Our target is a Fibrobacter protein of the nucleotidyl transferase AbiEii/AbiGii toxin family, possibly a single domain of it. The site is a largely helical surface, with hydrophobic side chains bordered by lysines and arginines. None of the binders here has been made or assayed, so every structure and every effect on binding is a prediction.

Here is the target: MTLDLTTGDAIIPHEIEYMYKCVFDDKMIPIIAYPLENVFAEKLDTIVSRGFANTRTRDFYNVYTLYALKKENVNFETLRIALEATSRRRNTFETLEGYPQILESIKVDLVQNDFWRRFVTKNPFAKGITLPQVLDCAKEILDLTEISSNRSPTA

And here is the starting minibinder, 93 residues long: SKLEERLEKLAEAAAGSGNDIEVMRELLEEVEKLAEEFMKERKKKGKENSEEFKEIKEQFIDILLFFFIRFDDSEDEEGEEFVDRVFGLMAFL

Predicted structure:
């Protein structure tokens, strides 16, 4: 497996060759995919940076579901690095650091709540999951990365 | 098991298909059929919600994650519907 670091963003995770291991015969299948942390970083940065203007309502559910399924496989140090790289590339880092207030504003926004109800109506598999739940999940993930922690290097 | 063997063949087909959404949609339909078979087998053997069934579920999730990543940033309705369908299947499992 080889990480490709030549795209000009030296600390941003990139697509990597992923070897899918067949369970019963040790066969390996090469698949090109992003690391899980890169997926979370791109989604979380989008959610926070768009705030109450967000129209990608599925991102809330996708983050919630992926975390529920892969929580034990998330490396939060790697995710923090990916978040920093993504948000600096997009010039959204300062907005991302304000995520607690931004996520709370989404929870109470009437348009965002209407978008959520419409998403659940279209996608019954999301029935019973509330907008506060999916946003609290996003906050938990971001809290665990310590992205807003005032951990400056010396100087 | 027969489910694992069929799932492996679907993973191979997906790896070889590139980003052809028509092919990937056909593969997703096959994964959906296997997932229904898996859920019936798991329910039938309730006491065997065991390490074996956990491992098979993880294989489903891994292949579905691969499907998701291929179309995650799609900007058209076809790709968005594909992603929603993938996540619907994840919730079913």
């Amino acid at each position: 497996m080889t990480l490709d670091l030549t795209t000009g963003d030296a600390i941003i995770p990139h697509e990597i060759e992923y070897m899918y291991k067949c369970v019963f015969d040790d066969k390996m299948i090469p698949i090109i995919a992003y690391p899980l942390e890169n997926v979370f970083a791109e989604k979380l940065d989008t959610i926070v940076s768009r705030g109450f203007a967000n129209t990608r309502t599925r991102d809330f559910y996708n983050v919630y579901t992926l975390y529920a399924l892969k929580k034990e496989n998330v490396n939060f140090e790697t995710l923090r690095i990916a978040l920093e790289a993504t948000s600096r590339r997009r010039n959204t880092f300062e907005t991302l650091e304000g995520y607690p207030q931004i996520l709370e504003s989404i929870k109470v926004d009437l348009v965002q709540n209407d978008f959520w109800r419409r998403f659940v109506t279209k996608n019954p598999f999301a029935k019973g999951i509330t907008l506060p739940q999916v946003l609290d999940c996003a906050k938990e993930i971001l809290d665990l990365t310590e992205i807003s922690s005032n951990r400056s290097p010396t100087a | 098991s027969k489910l694992e063997e069929r799932l492996e063949k679907l993973a191979e087909a997906a790896a070889g298909s590139g980003n052809d959404i028509e092919v990937m949609r056909e593969l997703l339909e096959e994964v959906e059929k296997l997932a229904e078979e898996f859920m019936k087998e798991r329910k039938k053997k309730g006491k065997e919600n065991s390490e074996e069934f956990k491992e098979i579920k993880e294989q489903f999730i891994d292949i579905l994650l691969f499907f998701f990543i291929r179309f995650d940033d799609s900007e058209d309705e076809e790709g968005e519907e594909f992603v929603d369908r993938v996540f619907g299947l994840m919730a079913f499992l």

The binder initially meets the target through its first, third and fourth helices and the loop after the third. Each design makes replacements in the best binder so far, the template, and is compared with it.

We begin with E80Q, in helix 4, where the glutamate lies against target R58 and forms a salt bridge with it. Introducing E80Q is predicted to leave affinity about where it is. Glutamine still rests on R58 and hydrogen-bonds to it, so this charge appears dispensable. The template stays.

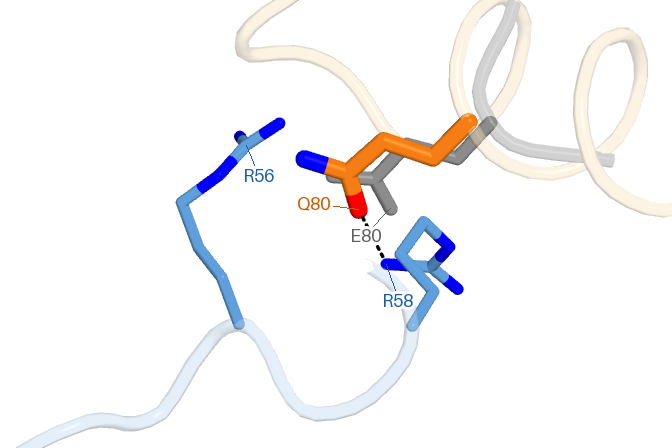
E80Q beside target R56 and R58, with the old side chain gray, the new one orange and target residues blue. Here and below, any dashes link polar atoms that lie close in one sampled model; a bond that most other predictions lack is treated as absent in the text.

Further along that helix, F87A replaces a ring that sits on target Y61, N62, T65 and L66. The prediction classes this mutant as strongly affinity-reducing. Alanine only grazes target Y61 and F125, and binder F68 loses target V39. Removing the ring probably leaves a hydrophobic hollow unfilled, and we keep phenylalanine.

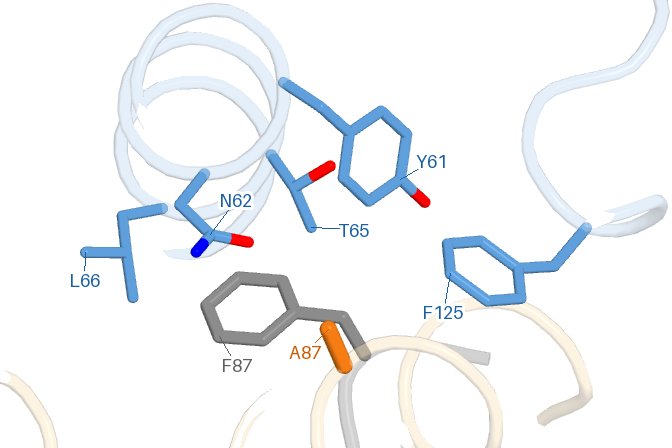
F87A with target Y61, N62, T65, L66 and F125.

A91K changes a small residue near the end of helix 4 that rests on target F125. With A91K installed, the binder is expected to be inferior. Lysine still touches F125, so no lost contact explains this; perhaps a long, charged chain is awkward beside the ring. Alanine remains.

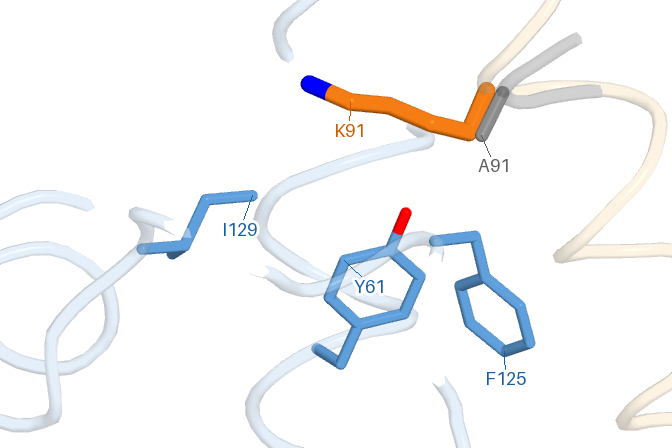
A91K with target Y61, F125 and I129.

Now take D84E, also in helix 4, where the aspartate makes a salt bridge to target R58. Introducing D84E sharply lowers the predicted affinity. Glutamate pairs with target K122 instead, while binder E80 also loses its bridge to R58 and binder V83 comes against that arginine. One extra methylene seems enough to misplace the charge, and we do not keep it.

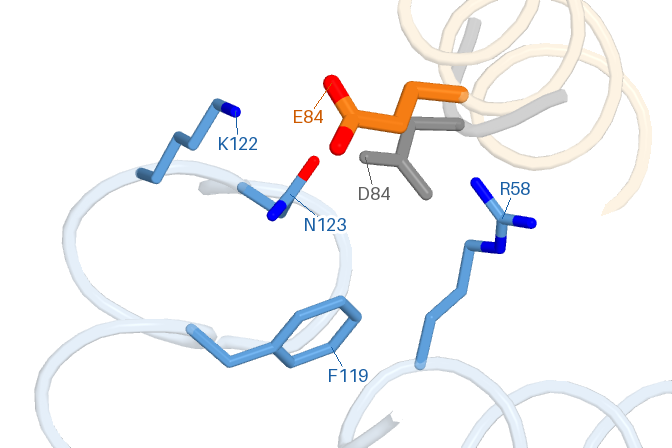
D84E with target R58, F119, K122 and N123.

M90E replaces a helix 4 methionine lying on target L69. This mutant is computed to be affinity-reducing. Glutamate still reaches L69, but the packing nearby rearranges: binder F87 trades target L66 for F125, and binder F68 trades target V39 for N62. A carboxylate is probably a poor partner for leucine, so the template holds.

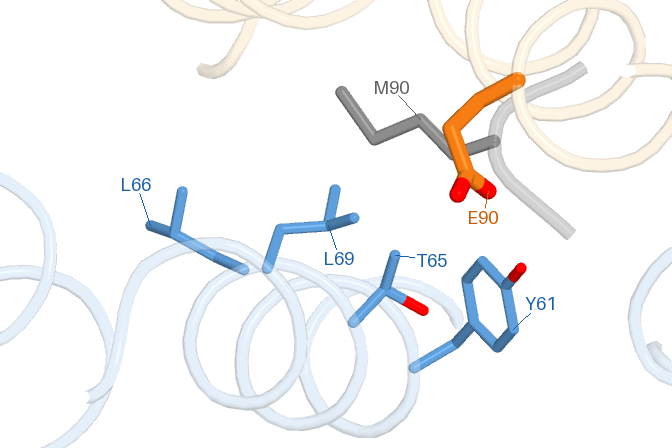
M90E with target Y61, T65, L66 and L69.

Next comes E4Y/A15G/F87M. In helix 1, E4 touches target F24 and A15 brushes target I29 and P30; F87 occupies the patch we have already seen. With all three installed, the binder is predicted to be roughly equivalent. Tyrosine reaches target V23 as well as F24, glycine barely meets P30, and methionine covers the same residues as the ring did. A large hydrophobic chain may therefore suffice at 87, though the other replacements could mask a cost. None is carried forward.

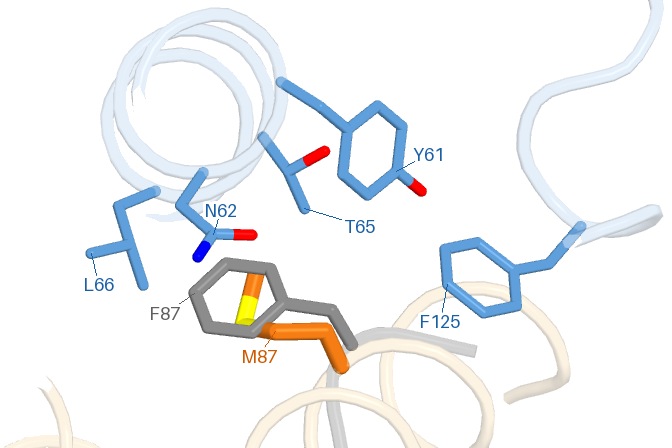
F87M with target Y61, N62, T65, L66 and F125.

Let us turn to helix 3 and L65V, where the leucine makes only glancing contact with target L66. Introducing L65V raises the modelled affinity. Valine hardly touches L66 either, so its own contacts do not explain the gain. Binder F87 does pick up target F125, which may reflect a subtle settling of the interface. This design becomes the template.

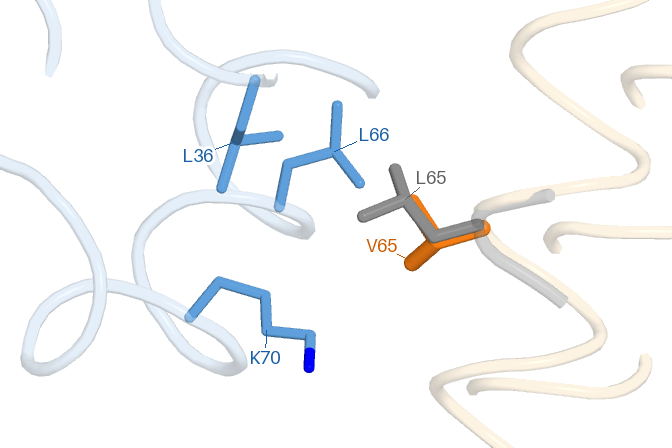
L65V with target L36, L66 and K70.

At the same position, V65I adds a carbon to that valine at the edge of target L66. The mutant is classed as affinity-enhancing in the prediction. Isoleucine packs properly against target L66 and K70. Since both valine and isoleucine fare better than leucine, branching near the backbone may suit this spot, with isoleucine supplying extra reach. We adopt it as the template.

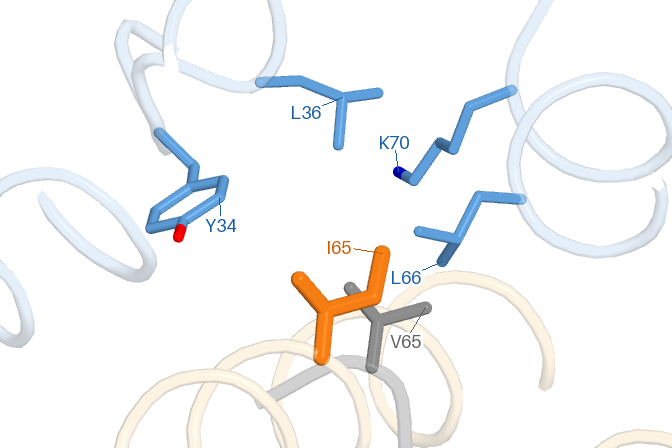
V65I with target Y34, L36, L66 and K70.

Now consider I63V/I69L/E80Q. In helix 3, I63 skims target Y20 and I69 lies on target Y34 and V39; in helix 4, E80 still bridges to target R58. With this set installed, the binder is expected to prove superior. It shifts on the target, and the new leucine leaves Y34 for H14, E15 and Y18 while holding V39. Valine just grazes target V23, and glutamine rests on R58. The leucine's broader packing is a plausible cause, but we cannot separate the replacements. All three enter the template.

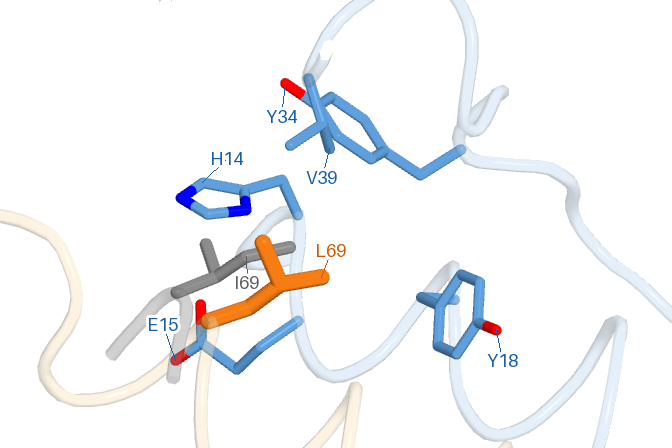
I69L with target H14, E15, Y18, Y34 and V39.

R70Y replaces a helix 3 arginine that now forms a salt bridge with target E15. Introducing R70Y lowers the computed affinity. Tyrosine finds no stable partner and the binder moves, with its L69 leaving target V39 and its D72 losing a backbone hydrogen bond to target R56. The charge pair probably helps hold the helix in position, so arginine stays.

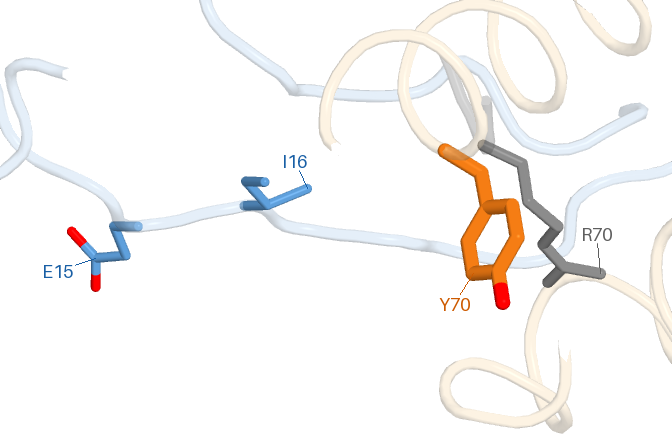
R70Y with target E15 and I16.

We return to helix 4 with D84N; the aspartate here bridges to target R58 and lies against target N123. The prediction puts this mutant down as severely affinity-reducing. Asparagine only brushes target R58, N123 and F125, and binder F68 loses target K43. As the two side chains are nearly the same size, the missing charge is the likely reason. The template is unchanged.

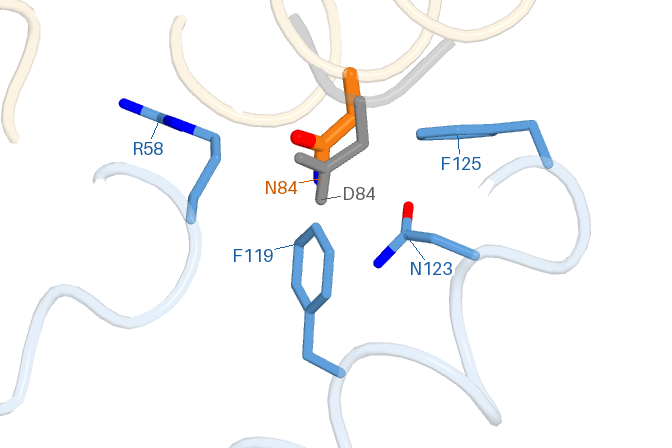
D84N with target R58, F119, N123 and F125.

Then D84E is tried on the current template, again replacing the aspartate that holds target R58 and touches N123. With D84E installed, the binder is predicted to be far inferior. Glutamate keeps N123 but once more turns to target K122. The binder shifts, and its F68, Q80 and M90 lose target V39, R58 and L69, respectively. This position apparently needs both the charge and the short reach of aspartate, which we retain.

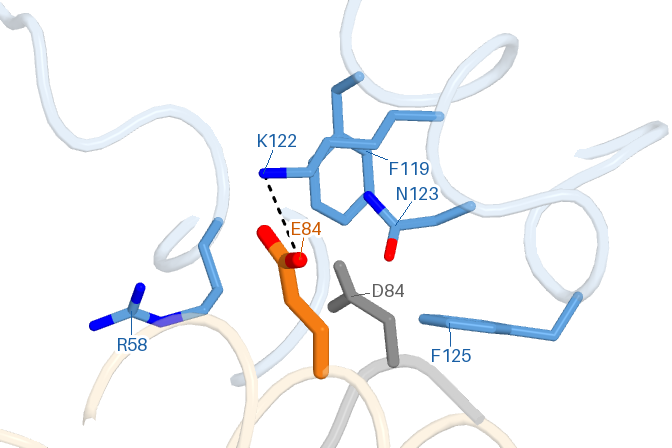
D84E with target R58, F119, K122, N123 and F125.

E81Y/F87Y/M90I falls entirely in helix 4. E81 bridges to target K122, F87 covers target Y61, N62, T65, L66 and F125, and M90 lies on target T65 and L69. Introducing these replacements greatly lowers the predicted affinity. Y81 has no lasting contact, Y87 hydrogen-bonds to N62 but gives up T65 and L66, and I90 keeps only L69. The binder moves, and its D72 loses a salt bridge to target R56. Lost charge pairs and thinner packing could both contribute, so no single replacement takes the blame. None is kept.

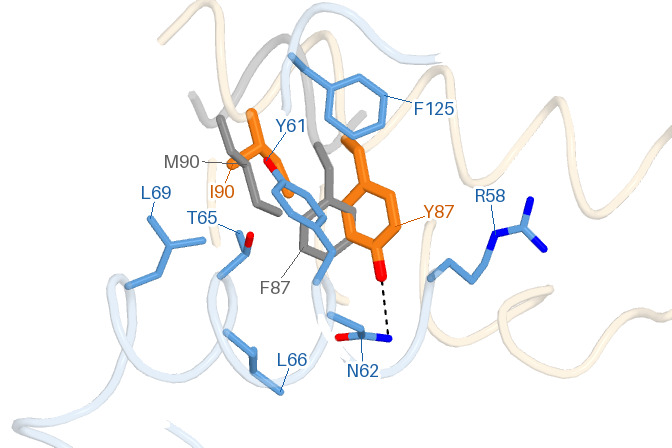
F87Y and M90I with target R58, Y61, N62, T65, L66, L69 and F125.

Back in helix 3, L69M changes the leucine that touches target H14, E15, Y18 and V39. This mutant is modelled as essentially affinity-neutral. Methionine retains only V39, which suggests that the wider contacts matter less than they appear to, and cautions us against crediting leucine alone for the earlier gain. The template keeps leucine.

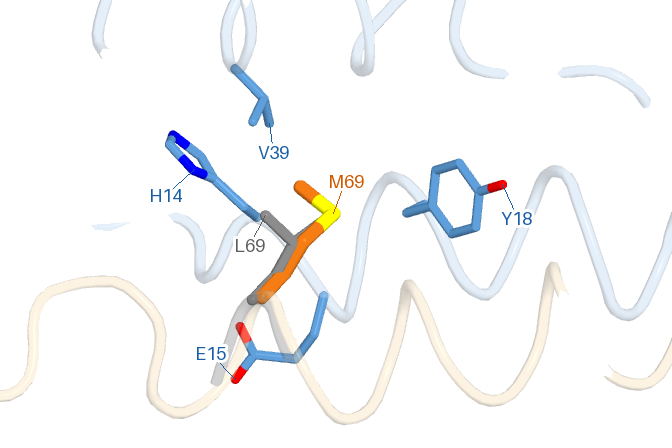
L69M with target H14, E15, Y18 and V39.

In helix 1, E8K reverses the charge of a residue that now scarcely reaches target F24 and K27. With E8K installed, we expect a roughly equivalent binder. Lysine settles against target M28. This position is probably too peripheral for its charge to matter much, and the template stands.

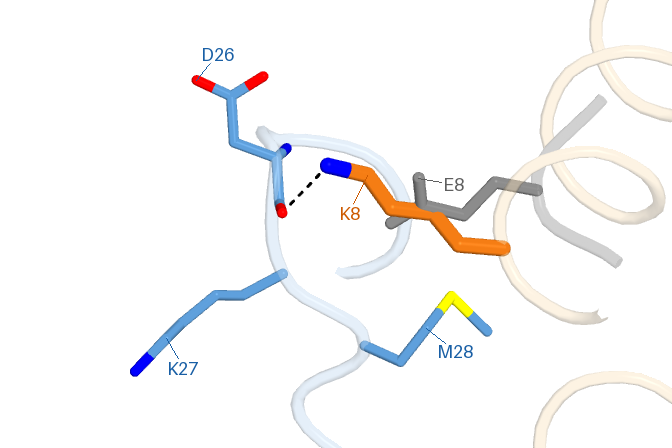
E8K with target D26, K27 and M28.

A11F enlarges a helix 1 alanine in light contact with target M19 and V23. Introducing A11F keeps the predicted affinity about the same. The ring lies on target Y20 and I31, and the binder shifts, bringing its E4 and E5 against target F24 and its E8 into a hydrogen bond with Y20. The added contacts may merely offset the cost of moving, and we leave the template as it is.

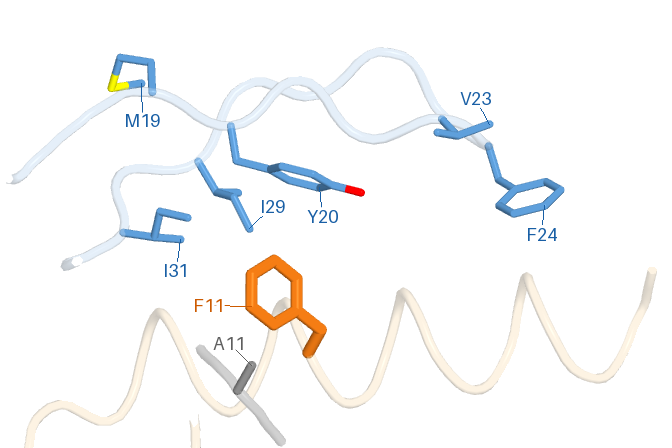
A11F with target M19, Y20, V23, F24, I29 and I31.

The best design overall is therefore I63V/L65I/I69L/E80Q, with a confidently modelled interface and far better predicted binding than the start.

Its sequence is: SKLEERLEKLAEAAAGSGNDIEVMRELLEEVEKLAEEFMKERKKKGKENSEEFKEIKEQFIDVLIFFFLRFDDSEDEEGQEFVDRVFGLMAFL

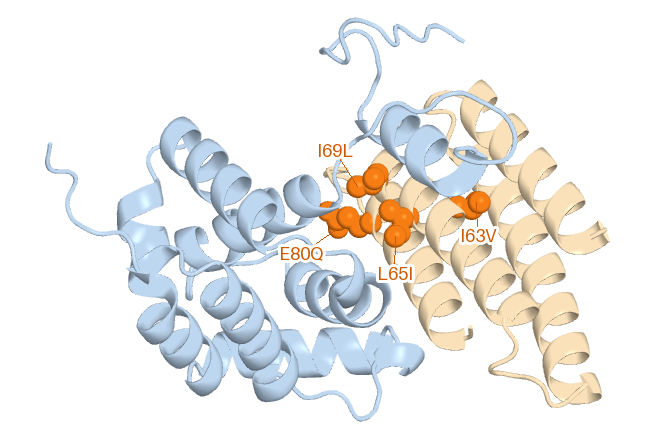
The final complex, with the target pale blue, the binder pale orange and side chains that differ from the start as orange spheres.

So what does this target want? On binder helix 4, the predictions favor aspartate at 84, paired with target R58, and a large hydrophobic residue at 87 over target Y61, N62, T65 and L66. Phenylalanine serves there, and methionine may too. They also favor methionine at 90 against target L69 and alanine at 91 beside target F125.

On helix 3, they favor isoleucine at 65 against target L66 and K70, leucine or methionine at 69 on target V39, and arginine at 70 opposite target E15. Binder F66 and F68 add packing, and binder D62 and D72 add salt bridges, although none of these is varied here.

The predictions argue against lengthening or neutralizing binder D84, shrinking 87 to alanine, putting glutamate at 90 or lysine at 91, and trading R70 for tyrosine. Position 80 and the sampled parts of helix 1 look more tolerant, and extra contacts in that helix bring no clear predicted gain.